Researcher: The target is region 4 of sigma-70 from Thomasclavelia.

Target sequence: MDYNERVQYLKSYRDKLDQLTYVDGQIMGIKAISYGPALGTRQSIEQLYAKKEAIFNEMEKIEHTIDTLKNIQERLVLKYAYIHLMQYDEIAKKMGFSERNVYRYRRNAINNLEI

Starting nanobody sequence: QVQLQESGGGLVQPGSSLRLSCAASGFTLSIFADHWVRQAPGKGPEWVSIIIGFDDDTNYATSVKGRFSISRDNPSKTLYLQMNSLRPEDSAVYYCARGLYYRGGPSPDLGNYDYRGQGTQVTVSS

Predicted structure:
Amino acid sequence: MDYNERVQYLKSYRDKLDQLTYVDGQIMGIKAISYGPALGTRQSIEQLYAKKEAIFNEMEKIEHTIDTLKNIQERLVLKYAYIHLMQYDEIAKKMGFSERNVYRYRRNAINNLEI
Amino acid sequence: QVQLQESGGGLVQPGSSLRLSCAASGFTLSIFADHWVRQAPGKGPEWVSIIIGFDDDTNYATSVKGRFSISRDNPSKTLYLQMNSLRPEDSAVYYCARGLYYRGGPSPDLGNYDYRGQGTQVTVSS
């Protein structure tokens, strides 16, 4: 995997969060307005819950990949940036680093990922 | 699939301590928050405590603050509620629940969480 492919892998965590939001909206909509046959509505809800579970499993794999990094600073920078979607000035303050140092740890972390 | 199971409830005297456990199976995400919610007979449900997986930040209902402590042991996938200085009004069924920390705050409604357990009974009787 090249550097950009690794970045896209990390960014996909946000895409999974967006998918969860959409799936939860579908579940809530069915529960709120369902007039259809209970059997048909129930099967559709069961499919949505299964999809939700699959999305959670994919997110866990991404978090695990980050957690295999041996350097704690590299792990924390990737978690803050790609899992918790913090701004780099917030990450810098939280870690006691300059923003330039945060970018250096991010770059090293991405190069060290084993996907 | 995540499954949650509470244990550690029982009958105790006022002023006693009790530790509840919530065993989790399945996957864990740092974006989860774990909660305790309690339901006393004839009363509405009450949110008790939260711990956020991201940084283990905690918060408590005012009725239990200073007496109860929530914690988590990540290797064993176990959530705890340490209950000290127990009072008769703490008698309830205690549930653990799990949801995404960025979507909704503490809630007494177990239906608002992605996962929940079956509950464990705590009875504080003089």

Modeller: All the structures and outcomes we discuss are computed predictions, not measurements.

Researcher: With each chain numbered sequentially, what does p.Leu29His do in the binder's CDR1?

Modeller: Predicted binding is far weaker. Leu29 lies against the target's Phe56, Met59, Glu60 and Glu63, whereas the histidine variant has no reliably modelled complex. A polar ring probably suits the greasy phenylalanine and methionine less well than leucine does. The starting design remains our template, the best design so far.

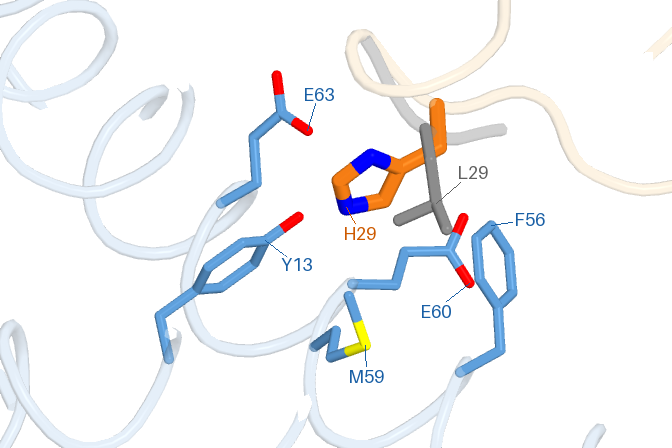
The site of p.Leu29His, with the old side chain gray, the new one orange, and target Tyr13, Phe56, Met59, Glu60 and Glu63 blue. Only one of the repeated predictions is pictured each time, with dashes for its possible hydrogen bonds; the discussion ignores those that don't recur across predictions.

Researcher: What about p.Tyr102Leu + p.Arg103Trp in CDR3?

Modeller: Predicted affinity is about the same, so the template stays. Leu102 keeps the tyrosine's contact with target Leu17. Trp103 trades arginine's salt bridge to target Asp24 for a hydrogen bond, rests on Leu20, and removes a positive charge near Lys52. Elsewhere, binder Ile31 and Tyr101 lose some packing. Gains and losses may cancel.

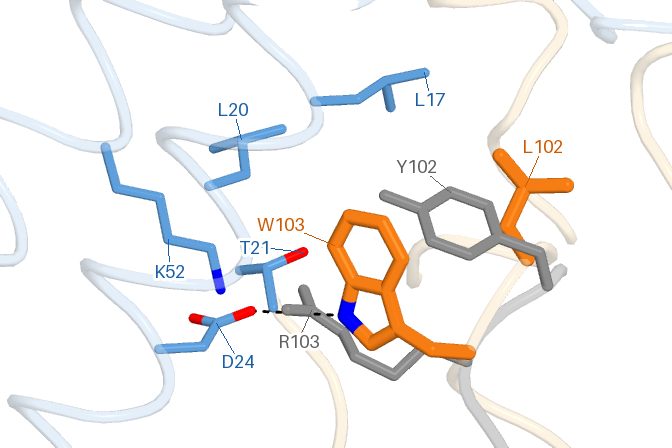
The p.Tyr102Leu + p.Arg103Trp mutations beside target Leu17, Leu20, Asp24 and Lys52.

Researcher: How does p.Leu29Phe fare in CDR1?

Modeller: It is predicted to bind much more weakly and is dropped. Leucine's fit against target Phe56 and Met59 gives way to an uncertain binding arrangement. Since phenylalanine is also hydrophobic, I infer that size and shape matter here too.

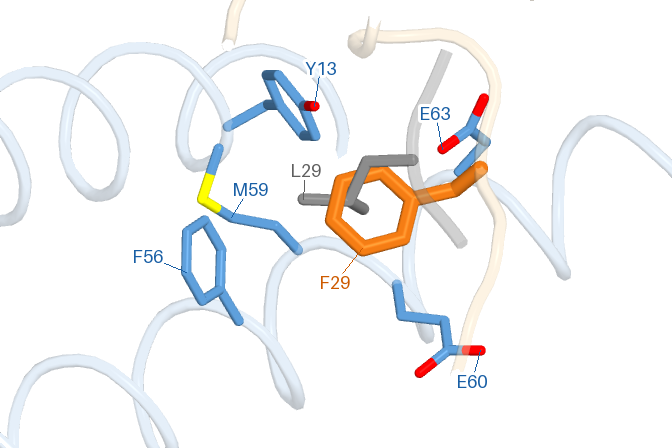
A view of p.Leu29Phe with target Phe56, Met59, Glu60 and Glu63.

Researcher: And p.Ile31Val + p.Asp55Leu, in CDR1 and CDR2?

Modeller: Predicted binding is stronger, and this variant becomes the template. The smaller Val31 keeps isoleucine's contact with target Tyr13 and adds Ile83. Asp55 has no steady partner, but Leu55 settles against target His84. Binder Gln1 and Phe27 lose their packing with target Glu53. The added nonpolar contact plausibly outweighs that, though neither mutation can be credited alone.

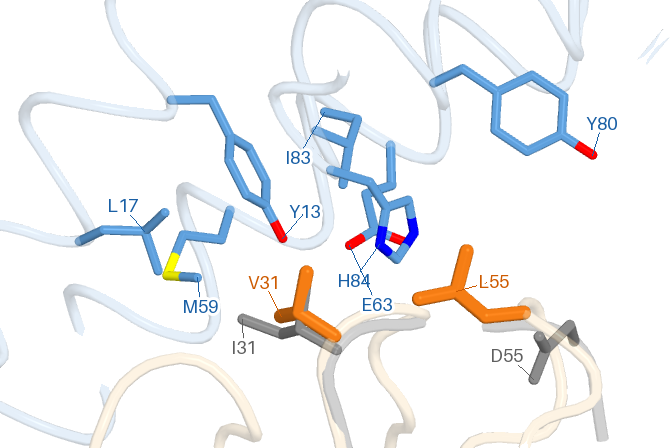
The p.Ile31Val + p.Asp55Leu mutations with target Tyr13, Tyr80, Ile83 and His84.

Researcher: What happens with p.Leu55Gln on that template?

Modeller: It is far less likely to bind, by the model, so Leu55 stays. Leucine covers target His84, while the glutamine variant cannot be placed with confidence. This suggests that the position favors a nonpolar side chain, and that being uncharged is not enough.

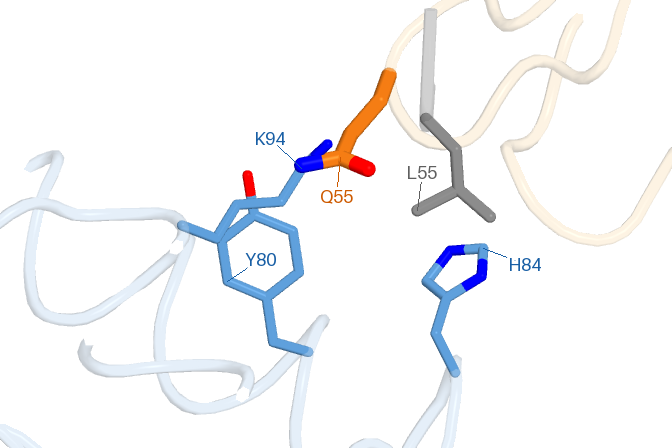
The p.Leu55Gln variant laid onto the template's pose, near target Tyr80, His84 and Lys94.

Researcher: What does p.Phe27Trp + p.Thr28Arg do in CDR1?

Modeller: Predicted affinity is much lower, and neither mutation is kept. Phe27 sits against target Phe56 and Glu60. Tryptophan leaves Phe56, reaching Glu53 and hydrogen bonding to Asn57. Arg28, like threonine, only grazes the acidic surface, forming no salt bridge. Binder Ser30 and Tyr101 also lose their hydrogen bonds to target His84, so the pair may displace neighbouring contacts.

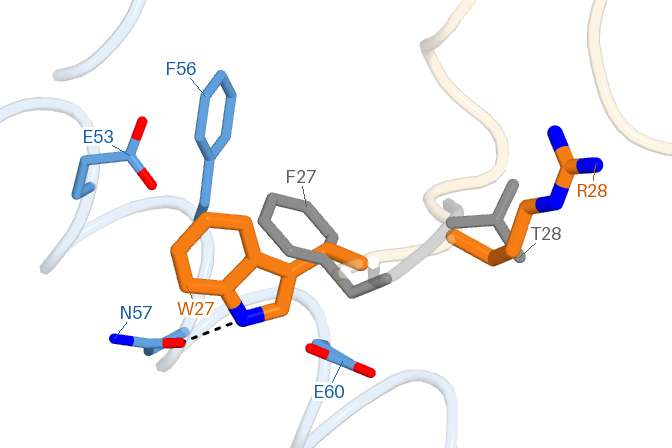
The p.Phe27Trp + p.Thr28Arg mutations beside target Glu53, Phe56, Asn57 and Glu60.

Researcher: How about p.Val31Leu + p.Arg103Lys, in CDR1 and CDR3?

Modeller: This variant is predicted to bind far more weakly, leaving the template unchanged. Leu31 adds target Leu17 and His84 to valine's contacts. Lys103 keeps the salt bridge to target Asp24 but lacks arginine's hydrogen bond to the Leu20 backbone. Binder Tyr102 also loses its hold on target Ile83 and His84. Crowding by Leu31 is possible, but the two effects cannot be separated.

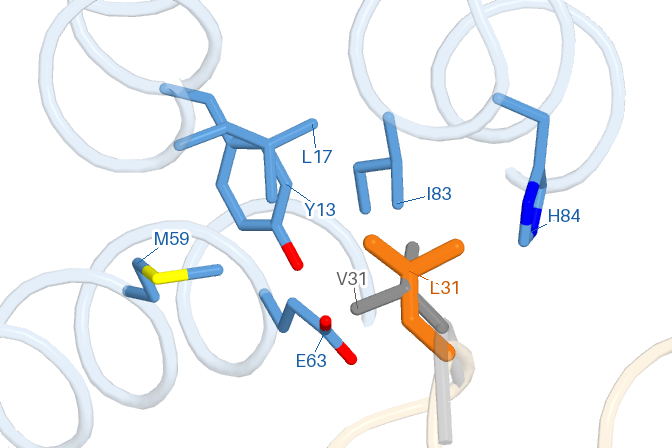
The p.Val31Leu mutation among target Tyr13, Leu17, Ile83 and His84.

Researcher: And p.Arg103Asn + p.Tyr115Lys, both in CDR3?

Modeller: Predicted binding is much weaker, and the pair is set aside. In the template, Arg103 engages target Leu20 and Asp24, while Tyr115 hydrogen bonds to target Glu53 and leans on Phe56. The variant gives no dependable structure. Shortening one side chain or removing the other's ring could each contribute.

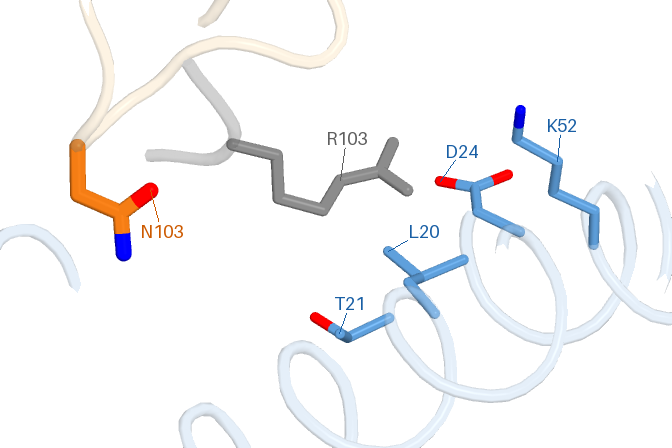
The p.Arg103Asn mutation, with the variant laid onto the template's pose, near target Leu20, Thr21, Asp24 and Lys52.

Researcher: What does p.Arg103Leu do?

Modeller: Predicted affinity is higher, and Leu103 joins the template. It gives up arginine's salt bridge and backbone hydrogen bond to nestle against target Leu20 and Thr21, while binder Phe32 loses contact with target Phe56. Arginine's charge lies near target Lys52 as well as Asp24, so repulsion may offset its attraction, making nonpolar packing the better trade.

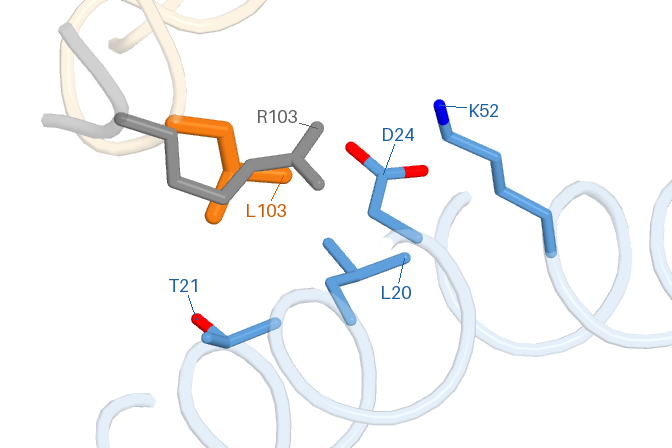
A view of p.Arg103Leu with target Leu20, Thr21, Asp24 and Lys52.

Researcher: And p.Leu103His at the same position?

Modeller: Predicted binding is essentially unchanged, and Leu103 stays. Histidine preserves the packing with target Leu20 and Thr21, adding hydrogen bonds to Thr21, Asp24 and the Leu17 backbone. Those bonds may only repay the cost of taking a polar ring out of water.

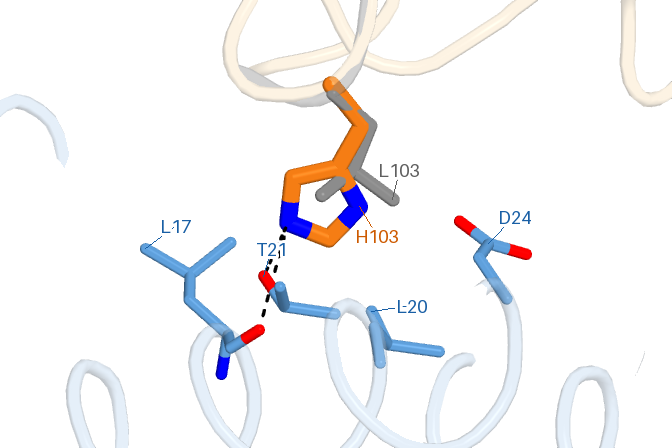
The p.Leu103His mutation beside target Leu17, Leu20, Thr21 and Asp24.

Researcher: Elsewhere in CDR3, how does p.Leu100Phe fare?

Modeller: The model makes it much less likely to bind, so it is not kept. Leu100 spans target Leu20 and Phe56. Phenylalanine touches Leu17, Leu20 and Met59 but misses Phe56. The new contacts apparently cannot replace leucine's fit against that ring.

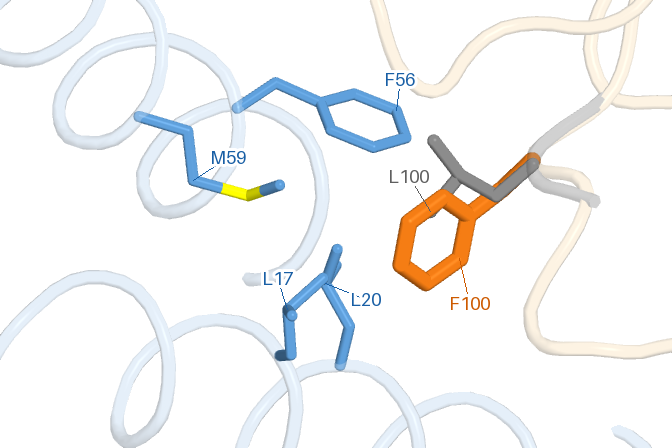
The p.Leu100Phe mutation among target Leu17, Leu20, Phe56 and Met59.

Researcher: What about p.Leu100Asn?

Modeller: Predicted affinity is far lower, and Leu100 remains. Asparagine also loses target Phe56, and merely brushes Leu17, Leu20 and Met59. A small polar amide seems poorly suited to this hydrophobic patch.

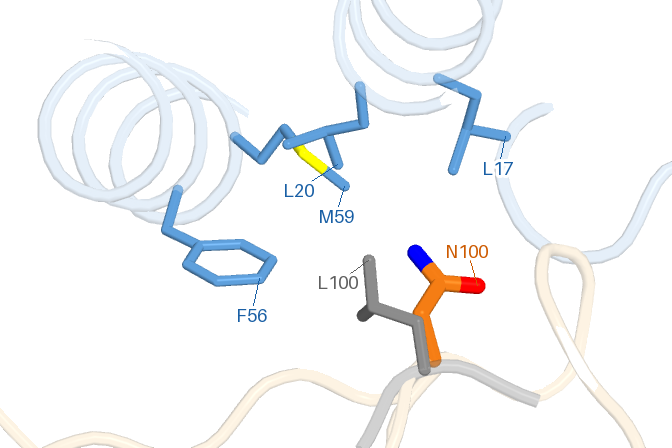
A view of p.Leu100Asn with target Leu17, Leu20, Phe56 and Met59.

Researcher: What comes of p.Tyr102Arg in the same loop?

Modeller: It is predicted to bind much more weakly and is discarded. Tyr102 lies against target Leu17 and His84 and hydrogen bonds to the backbones of Ile83 and His84. Arginine keeps only the His84 bond and shifts onto Leu85. Placing a charge among these largely nonpolar residues may be costly.

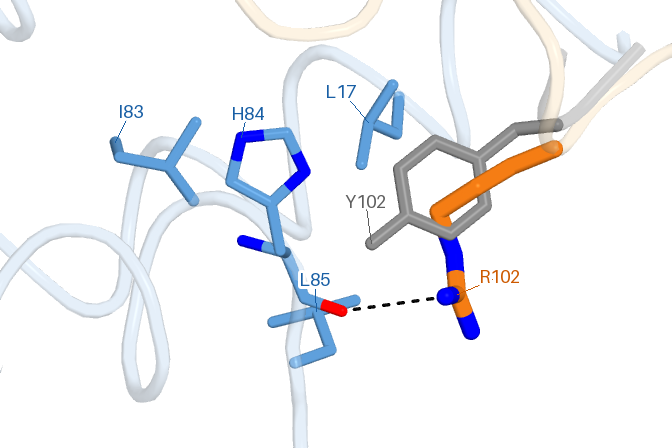
The p.Tyr102Arg mutation beside target Leu17, Ile83, His84 and Leu85.

Researcher: And p.Tyr115Phe, at the end of CDR3?

Modeller: Predicted binding is far weaker, so Tyr115 stays. Without the hydroxyl, the hydrogen bond to target Glu53 disappears, and the ring no longer rests steadily on Phe56. Binder Leu100 and Tyr101 also lose target Phe56 and His84, respectively. I infer that the hydroxyl helps position the wider loop.

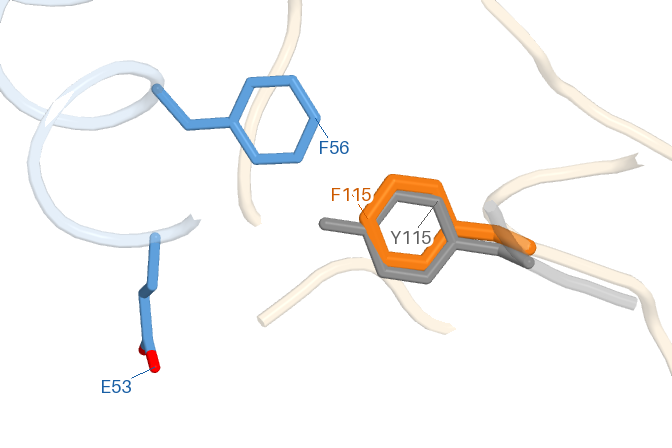
The p.Tyr115Phe mutation with target Glu53 and Phe56.

Researcher: How does p.Leu29His behave in the current template's CDR1?

Modeller: Again it is far less likely to bind, by the model, and is dropped. Leucine still fits against target Phe56, Met59, Glu60 and Glu63, whereas histidine yields no trustworthy placement. The mutations adopted elsewhere do not appear to relax this requirement.

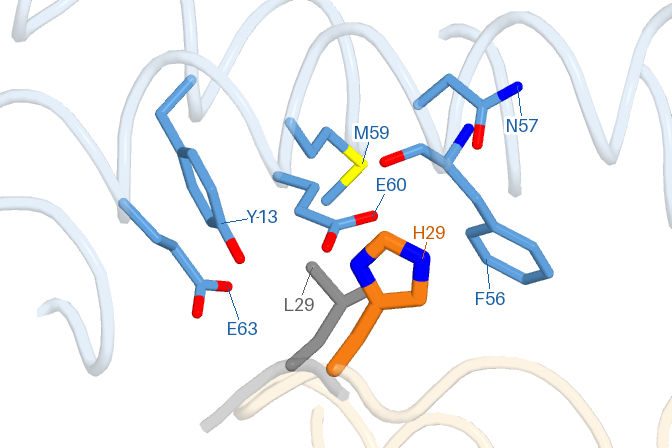
The p.Leu29His mutation near target Phe56, Asn57, Met59, Glu60 and Glu63.

Researcher: Next door, what does p.Ser30Asn do?

Modeller: Predicted affinity is much lower, and Ser30 is retained. Serine hydrogen bonds to both target Glu63 and His84, but asparagine holds only Glu63. Binder Leu55 and Tyr102 also stop packing against target His84. The short hydroxyl probably makes a bridge that the larger amide cannot.

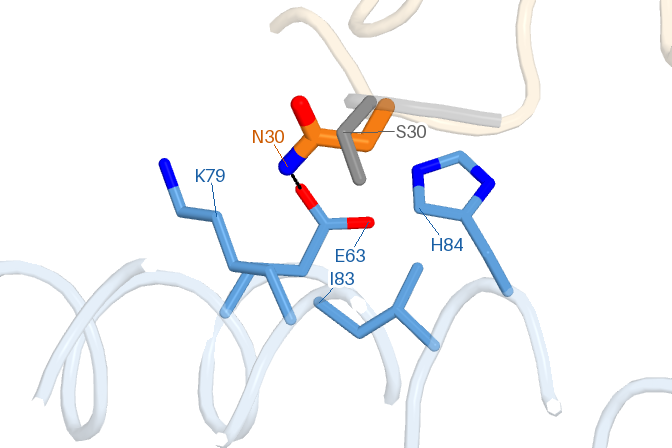
A view of p.Ser30Asn with target Glu63, Lys79, Ile83 and His84.

Researcher: What about p.Tyr102Leu alone in CDR3?

Modeller: It is predicted to bind more tightly and becomes the template. Leucine loses tyrosine's hydrogen bonds and only skims target Leu17, Ile83 and His84. Other binder residues adjust: Val31 gains target His84, Leu55 moves from His84 to Tyr80, Leu103 exchanges Thr21 for Leu17, and Leu100 loses Leu20. These contacts do not clearly explain the gain.

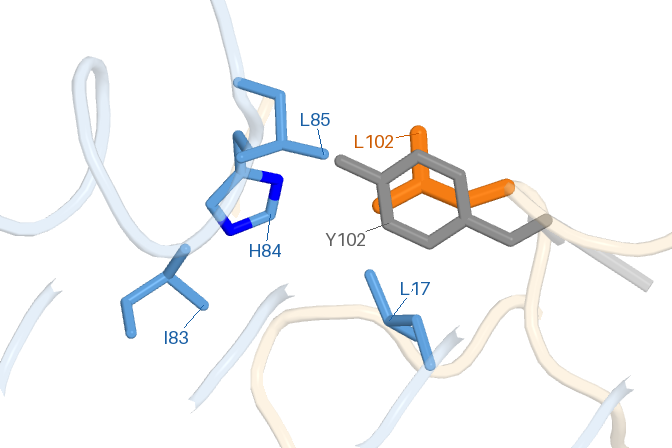
The p.Tyr102Leu mutation beside target Leu17, Ile83, His84 and Leu85.

Researcher: And p.Val31Tyr in CDR1?

Modeller: Predicted binding is far weaker, so Val31 stays. Valine tucks against target Tyr13, Ile83 and His84, while no convincing complex emerges with tyrosine. The space is probably too tight for its ring.

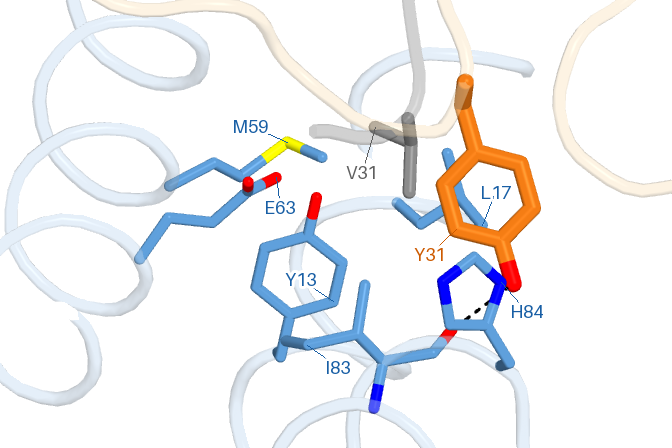
The p.Val31Tyr mutation among target Tyr13, Leu17, Ile83 and His84.

Researcher: Which design is best overall?

Modeller: The one carrying p.Ile31Val + p.Asp55Leu + p.Tyr102Leu + p.Arg103Leu. Its predicted affinity is far higher than the starting design's, and its interface is modelled with confidence.

Final sequence: QVQLQESGGGLVQPGSSLRLSCAASGFTLSVFADHWVRQAPGKGPEWVSIIIGFLDDTNYATSVKGRFSISRDNPSKTLYLQMNSLRPEDSAVYYCARGLYLLGGPSPDLGNYDYRGQGTQVTVSS

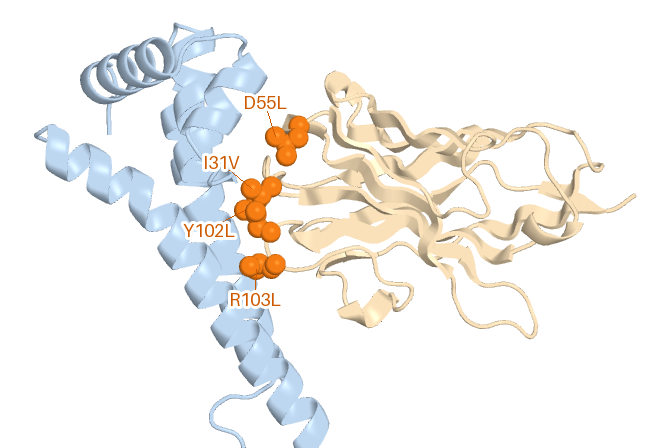
The whole final complex, with the target pale blue, the binder pale orange, and side chains that differ from the start as orange spheres.

Researcher: So what does this target want from a binder?

Modeller: The predictions favor closely fitting nonpolar side chains on its helices. Binder Phe27, Leu29, Leu100 and Tyr115 gather around target Phe56, with leucine preferred at 29 and 100 over the alternatives tried. A compact residue at binder position 31 suits target Tyr13 and Ile83, while binder Phe54 and Leu55 cover target Tyr80. At binder position 103, leucine or histidine lying against target Leu20 does about equally well. At 102, leucine is favored despite making little direct contact.

The predictions also favor keeping particular hydrogen bonds: binder Ser30 to target Glu63 and His84, binder Tyr115 to target Glu53, and probably binder Tyr101 to target His84, though no variant mutates that tyrosine. They argue against rings at binder positions 29, 31 and 100, amides at 30, 55 and 100, arginine at 102, and removing the hydroxyl at 115. A salt bridge to target Asp24 appears dispensable, and extra contacts alone do not ensure stronger predicted binding.